# A nanobody against a plant proteinase inhibitor

A tryptophan sits on one strand of this binding site, with valines and an isoleucine on a nearby strand and a helix and several loops around them. The target is a proteinase inhibitor from a flowering plant, and the binder is a nanobody.

Target sequence: MGDECQGKNSWPELVGFDGQTAAARIESENPNVNAIVVQEGFNVTTDYRCDRVWVWVSKAGKVTETPIIG

Starting nanobody: QVQLQESGGGLVQAGGSLTLSCAVSGLTSSRYAVGWFRQAPGKEREFVAAILGRPGDTYYTDSVKGRFTISRDNAKNTVFLQMNSLKPEDTAVYYCAAADFSSRPISLLEEDFDYWGQGTQVTVSS

Predicted starting complex, target first:
Amino acid sequence: MGDECQGKNSWPELVGFDGQTAAARIESENPNVNAIVVQEGFNVTTDYRCDRVWVWVSKAGKVTETPIIG
Amino acid sequence: QVQLQESGGGLVQAGGSLTLSCAVSGLTSSRYAVGWFRQAPGKEREFVAAILGRPGDTYYTDSVKGRFTISRDNAKNTVFLQMNSLKPEDTAVYYCAAADFSSRPISLLEEDFDYWGQGTQVTVSS
């Protein structure tokens, strides 16, 4: 961390929100990122990107951890 | 209207390779995903891999990372899943699916893919 990621980079207030609602708010609050909704248990790439926010959701579709840039 | 047509399934021995193809027509958005899901006997359907509308933006489930490669032929609107080093646990019906994210956030959840192929059987024998 300490790279050139711009804008808001963490959304702890969105834990428990519906995933699509959270992702839409993230993209509204930082237009430099795509928020990508994924279900718990997916194994995704471990690379780091300034233009991506993973939005992890439960089977019920609710955000399970703080979305952060990466 | 969006249509998906799959091909390439079959029977192969463990350690072998197969290429699945998904011909995509009618998808005009620049912000979209095409992905592969699979359903093994007695299991829930699971995400395998997806490619977004940008080159290089690919995603894989951990169990296939390093063995499977998703790619796209831009000129022909065809998405490929190259499956190498196949294992018996890869046996499943594989589904191509697509989603248009032009007006909503990107989601790799099964429920957010709106268009589905008919499925193609891949059987890996030991």

Every structure and binding outcome here comes from a computer prediction, and none is measured. Numbering runs sequentially along each chain, without an antibody scheme.

At the start, binder residues 105 to 109 in CDR3 run from the target's helix along its I36–Q39 stretch, while Y59 in CDR2 rests on that tryptophan, W54. Replacements are always in the binder, and each variant is made from and compared with the reference, the best design so far.

## CDR3 along the target's strand

Q: What is the predicted net effect of P105L with L109F?

A: A large loss. In the reference, P105 lies against the target's helix at A23 and A24, and L109 nestles among its V37, V38, Q39 and V57. The variant has no reliable docked position, so its contacts cannot assign blame.

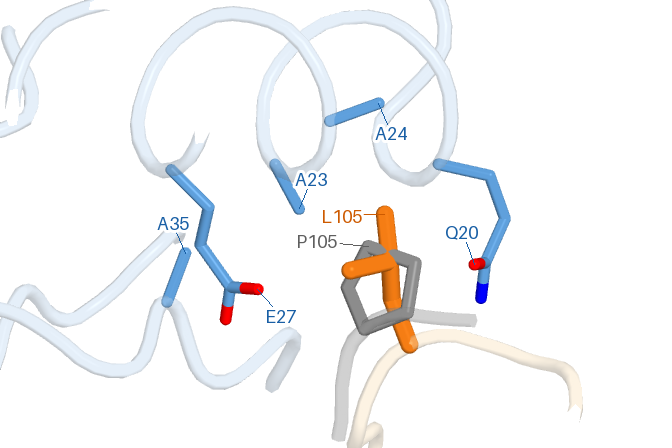
P105L near target A23, A24 and E27, with the old side chain gray, the new one orange and target residues blue. The close-ups each come from a single predicted structure, whose polar contacts are dashed; the text counts only contacts that most of the models share.

Q: Is L109F alone predicted to bind more strongly?

A: No, much more weakly. Phenylalanine keeps the target's Q39 and V57 but loses V37 and V38, suggesting that a rigid ring fits here less well than leucine.

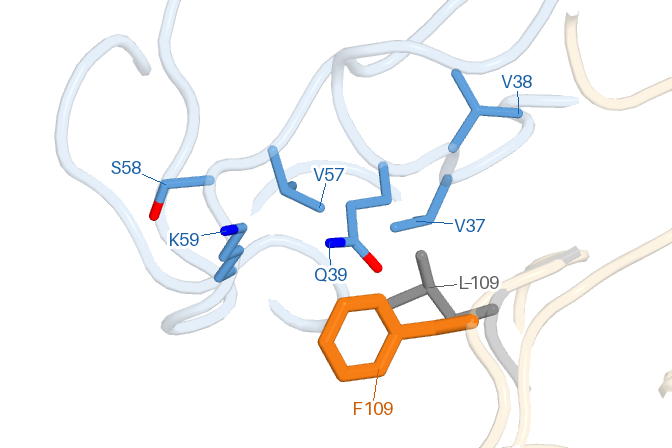
L109F with target V37, V38, Q39 and V57.

Q: Where does I106Y stand in predicted binding?

A: Ahead, and it becomes the reference. Tyrosine keeps isoleucine's contact with the target's I36 and its backbone hydrogen bond to V37, then adds packing against N34 and a backbone bond to A35. Binder P105 also reaches the target's E27, though S107 eases away from V37. The ring may help seat the loop along more of the strand.

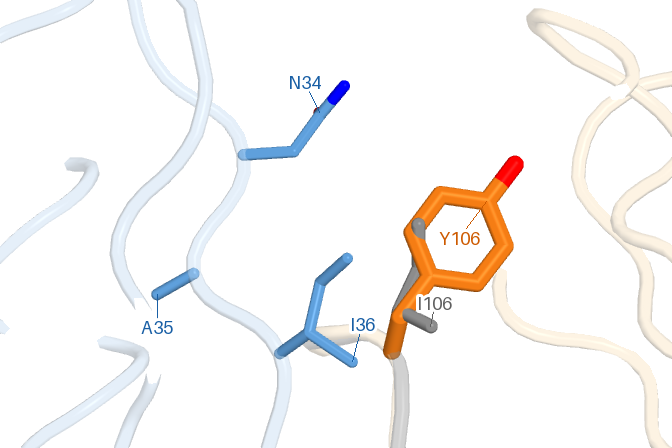
I106Y beside target N34, A35 and I36.

Q: Y106E with L109H: good idea or bad idea?

A: Bad, with a steep predicted drop and no dependable pose. Both replacements bring more polar groups to largely hydrophobic contacts, around the target's I36 and its valines, which may be the trouble.

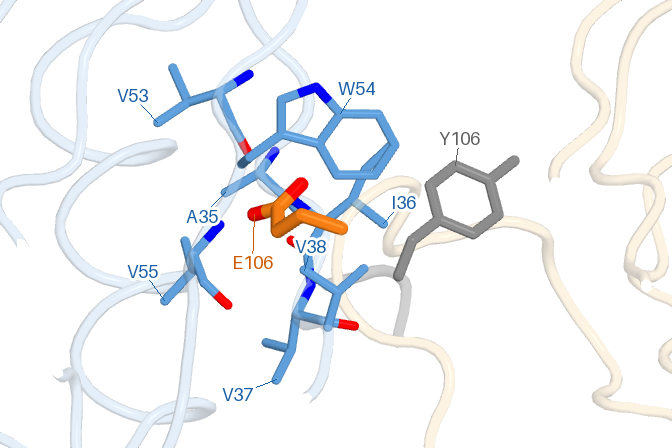
Y106E, with the variant laid onto the earlier design's pose, near target A35, I36 and V37.

## Around the helix and strand

Q: Is P55Y with P105Q worth pursuing?

A: No, predicted binding is far worse. In CDR2, P55 only grazes the target's R49, and tyrosine finds no lasting partner. Q105 keeps the helix alanines but loses E27. Removing two prolines may also loosen the loops, and neither replacement can be singled out.

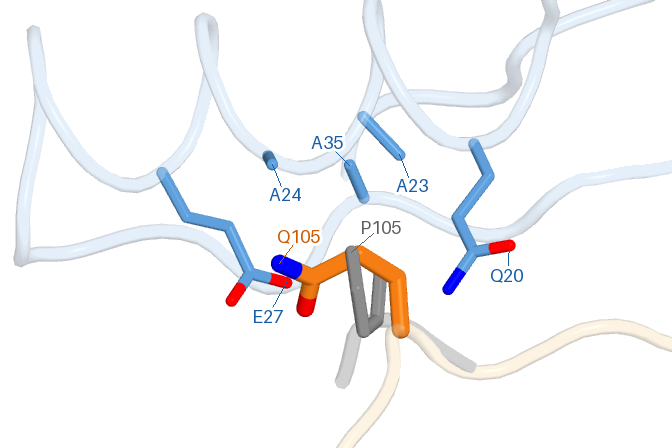
P105Q facing target A23, A24 and E27.

Q: Is R31H with S107I a neutral change?

A: No, it is predicted to be very detrimental. Histidine in CDR1 keeps the hydrogen bond to the target's N34 but gives up arginine's salt bridge with E27. I107 presses against the target's Q20 and V37, which serine merely brushes, while binder D62 and L109 lose N43 and V38, respectively. Lost charge pairing, crowding or both could be responsible.

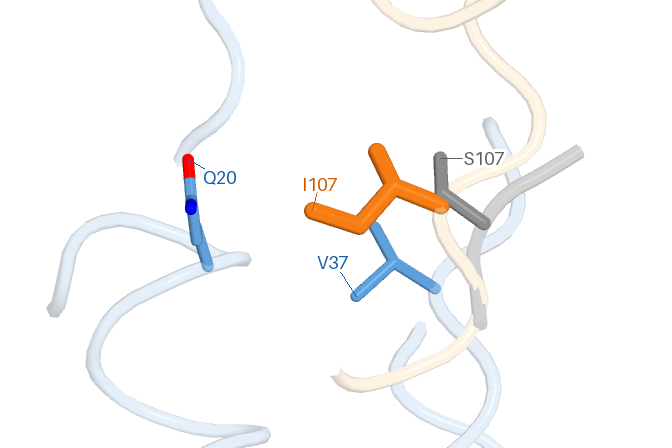
S107I beside target Q20 and V37.

Q: What is the net effect of D57E with L109V?

A: A predicted loss. The longer glutamate in CDR2 fails to keep aspartate's salt bridge with the target's R49, and the shorter valine no longer reaches V57. Each preserves its chemical class but changes its reach.

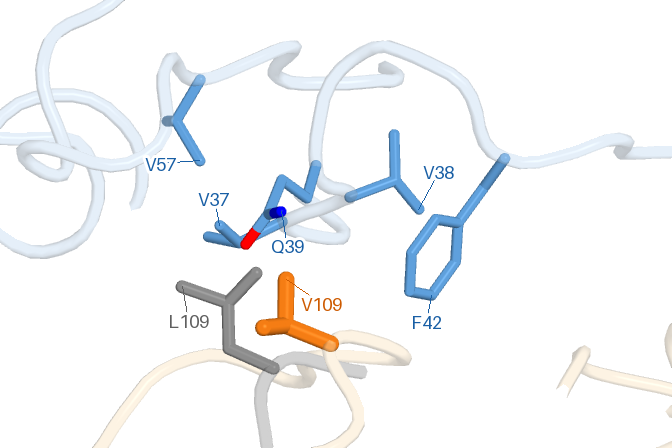
L109V among target V37, V38, Q39 and V57.

Q: Is L108M predicted to bind more strongly?

A: No, more weakly. Methionine retains the backbone bond to the target's V37 but trades leucine's contact with F42 for I36 and V38. In this setting, that appears to be a poor exchange.

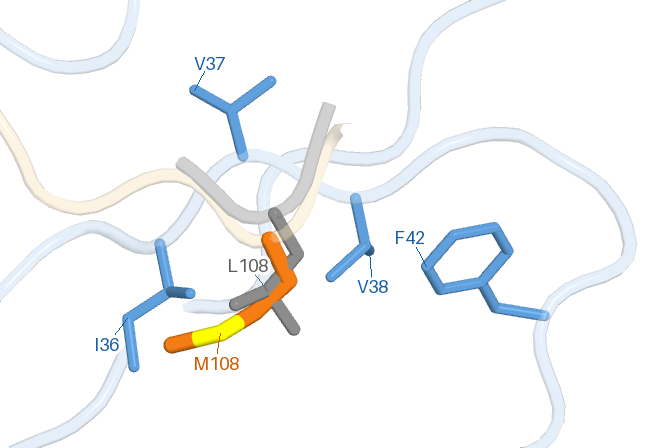
L108M with target I36, V37, V38 and F42.

Q: Where does Y106K stand against the reference?

A: Far behind in the prediction. Lysine hydrogen-bonds to the target's N34 and keeps the I36 and V37 contacts, but the backbone bond to A35 disappears. A flexible, charged chain seems a poor substitute for the ring.

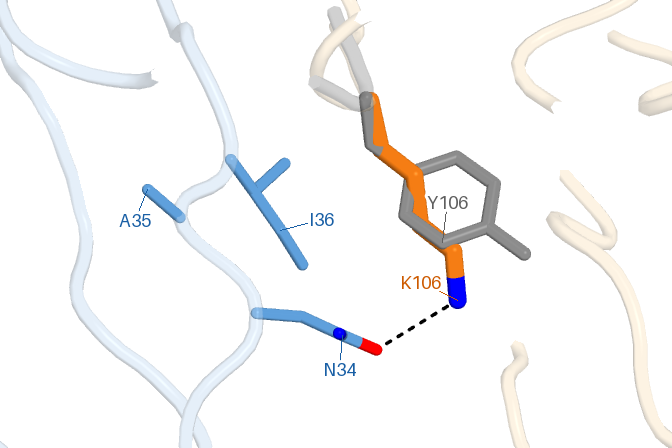
Y106K beside target N34, A35 and I36.

## CDR2 and its neighbours at the interface

Q: L52I: good idea or bad idea?

A: Neither, as predicted binding holds about steady and the reference stays. L52 in CDR2 only skims the target's I36, so there is probably little to lose when isoleucine drops that contact. Binder P105 also slips off E27 without evident cost.

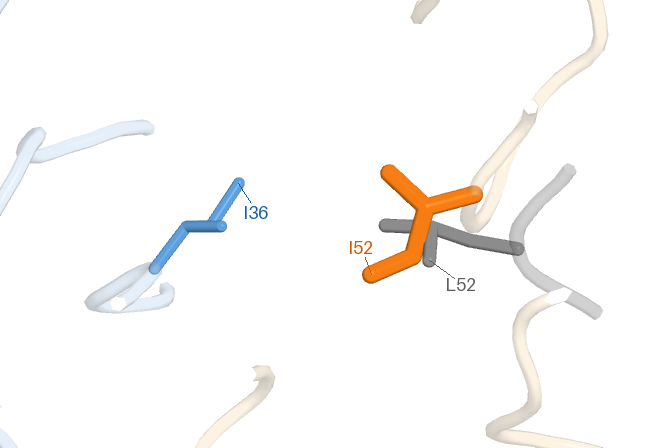
L52I near target I36.

Q: Is P105I with Y106D worth pursuing?

A: No, it is predicted to bind far worse. I105 exchanges the target's E27 for A35, while D106 loses the N34 packing and the A35 backbone bond. Binder R54 takes up N34 as R31 loses its bond there, and Y59 reaches I36. These new contacts apparently cannot make up for removing the proline and tyrosine.

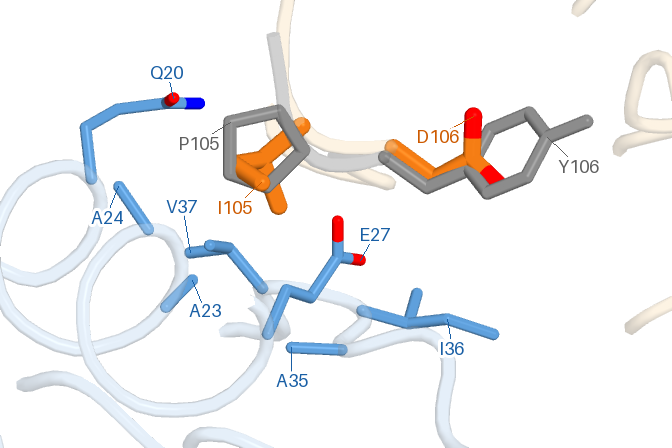
P105I and Y106D with target A23, A24, E27, A35, I36 and V37.

Q: Is Y59G a neutral change?

A: No, it is predicted to be beneficial and becomes the reference. Glycine gives up the packing against the target's W54 and only brushes N43 and V44. However, neighbouring T58 now forms backbone hydrogen bonds with the target's T45, and L52 settles against I36, although D62 loses its packing with N43 and L109 with V38. Removing the ring plausibly lets the CDR2 backbone approach the target's loop.

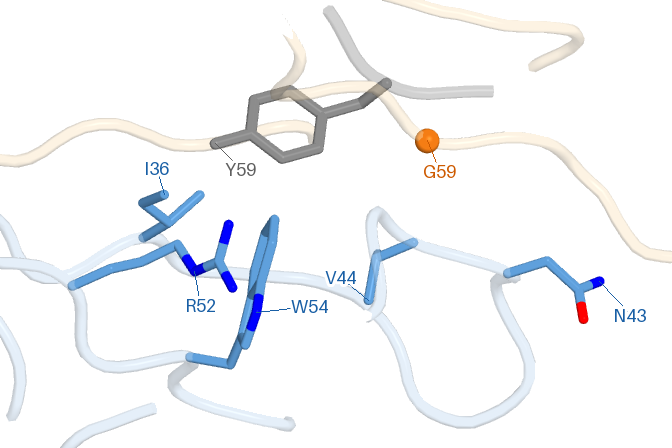
Y59G with target I36, N43, V44, R52 and W54.

Q: What is the net effect of R31Y with D57R?

A: A large predicted loss, with no trustworthy pose. In the current reference, R31 pairs with the target's E27, and D57 pairs with its R52 despite the like-charged D47 nearby. The variant removes the first charge and reverses the second, so either could matter.

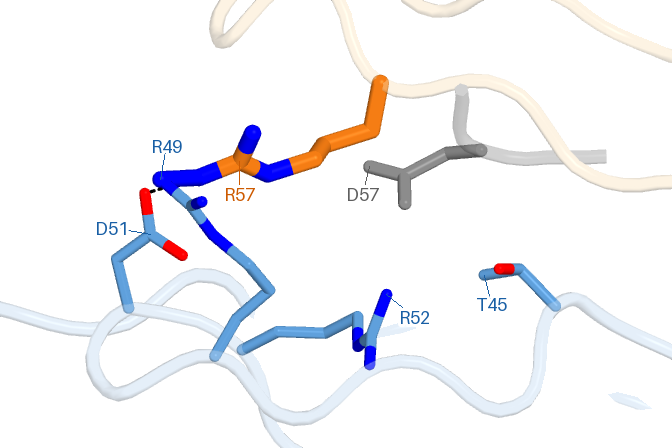
D57R near target T45, R49, D51 and R52.

## Where CDR3 and CDR2 meet the valines and loops

Q: Is S107N predicted to bind more strongly?

A: No, far more weakly. Asparagine leans on the target's V37, which serine only grazes, and binder Y60 gains a backbone bond to N43. These contacts do not explain the loss, though the position may need a small side chain.

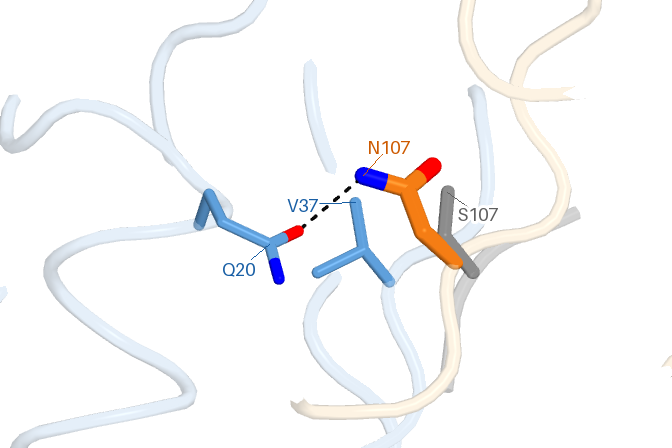
S107N beside target Q20 and V37.

Q: Where does L108M with E111R stand?

A: Ahead in predicted binding, and both replacements carry forward. R111 in CDR3 forms a salt bridge with the target's D18, where glutamate has no steady partner. M108 keeps the V37 backbone bond and adds contacts with the target's V38, F42 and W54, while L109 regains V38.

L108M alone is unfavourable with Y59 present, so methionine may now be using space vacated by that tyrosine. Alternatively, the salt bridge may supply the gain. No variant separates these explanations.

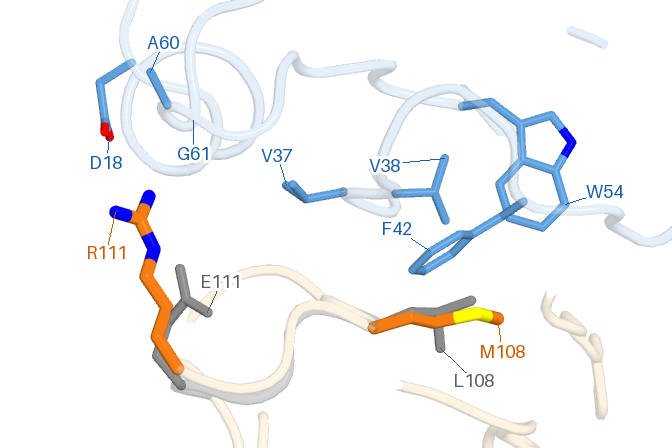
L108M and E111R with target D18, V38, F42 and W54.

Q: G59P: good idea or bad idea?

A: Bad, as predicted binding falls sharply. Proline makes only glancing contacts, while T58 loses its backbone-to-backbone bond with the target's T45, M108 loses W54 and L109 loses V38. New contacts from binder D57 to R49 and D62 to G41 do not compensate. Proline's constrained backbone probably disrupts the arrangement glycine allows.

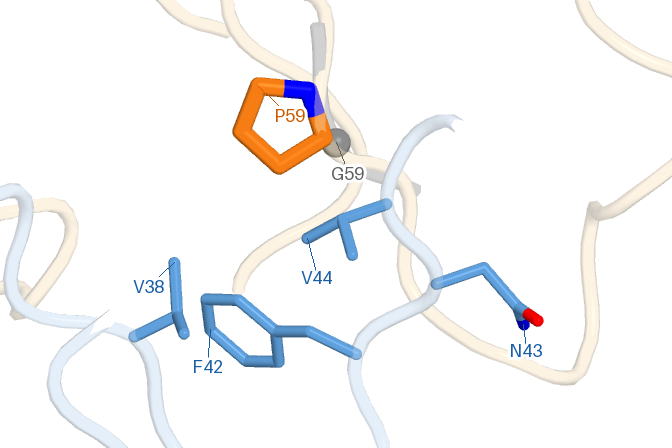
G59P near target V38, F42, N43 and V44.

Q: Is M108V worth pursuing?

A: No, predicted binding is far worse. Valine keeps the target's V38 and F42 and the V37 backbone bond but falls short of W54. That suggests reach matters here, though valine's branching near the backbone could also contribute.

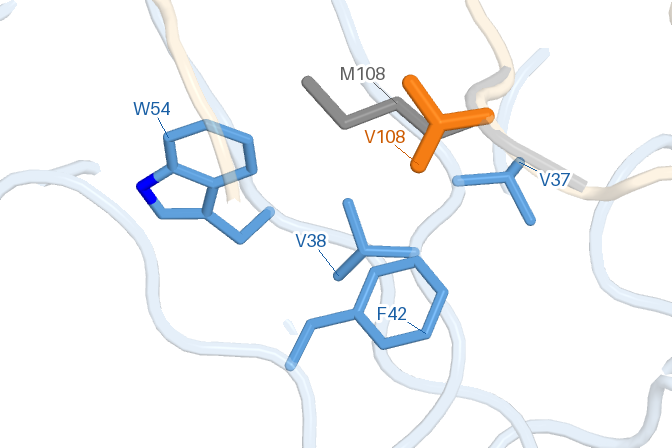
M108V with target V37, V38, F42 and W54.

## What this target wants

The best design carries Y59G, I106Y, L108M and E111R. It has a confidently modelled interface and is predicted to bind far better than the starting nanobody.

Final nanobody: QVQLQESGGGLVQAGGSLTLSCAVSGLTSSRYAVGWFRQAPGKEREFVAAILGRPGDTGYTDSVKGRFTISRDNAKNTVFLQMNSLKPEDTAVYYCAAADFSSRPYSMLERDFDYWGQGTQVTVSS

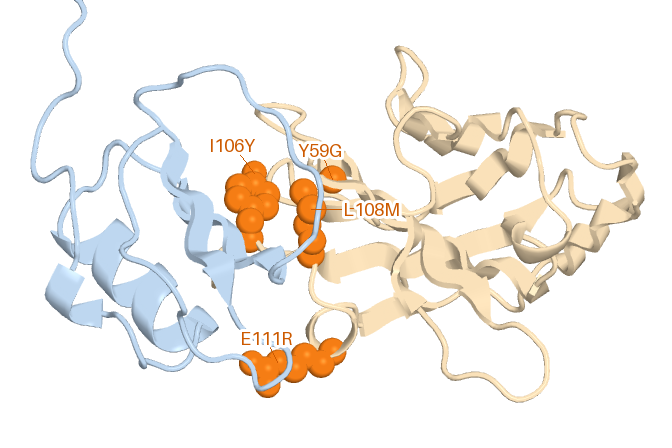
The final complex, with the target pale blue, the binder pale orange and side chains that differ from the start as orange spheres.

The predictions favor a CDR3 that bonds to the target's backbone at A35 and V37, with tyrosine at binder position 106 over N34 and I36, and leucine at 109 against V37, V38 and V57. Small serine suits 107. Proline is retained at 105, although its replacements are tested only in pairs.

In CDR2, they favor glycine at 59, which accompanies backbone pairing between T58 and the target's T45. In that setting, a long hydrophobic methionine at 108 reaches the target's F42 and W54. Opposite charges complete the modelled interface, with binder R31, D57 and R111 meeting target E27, R52 and D18, though none is tested alone.

The predictions argue against a charged residue at 106, a larger one at 107, valine at 108, phenylalanine at 109 and proline at 59.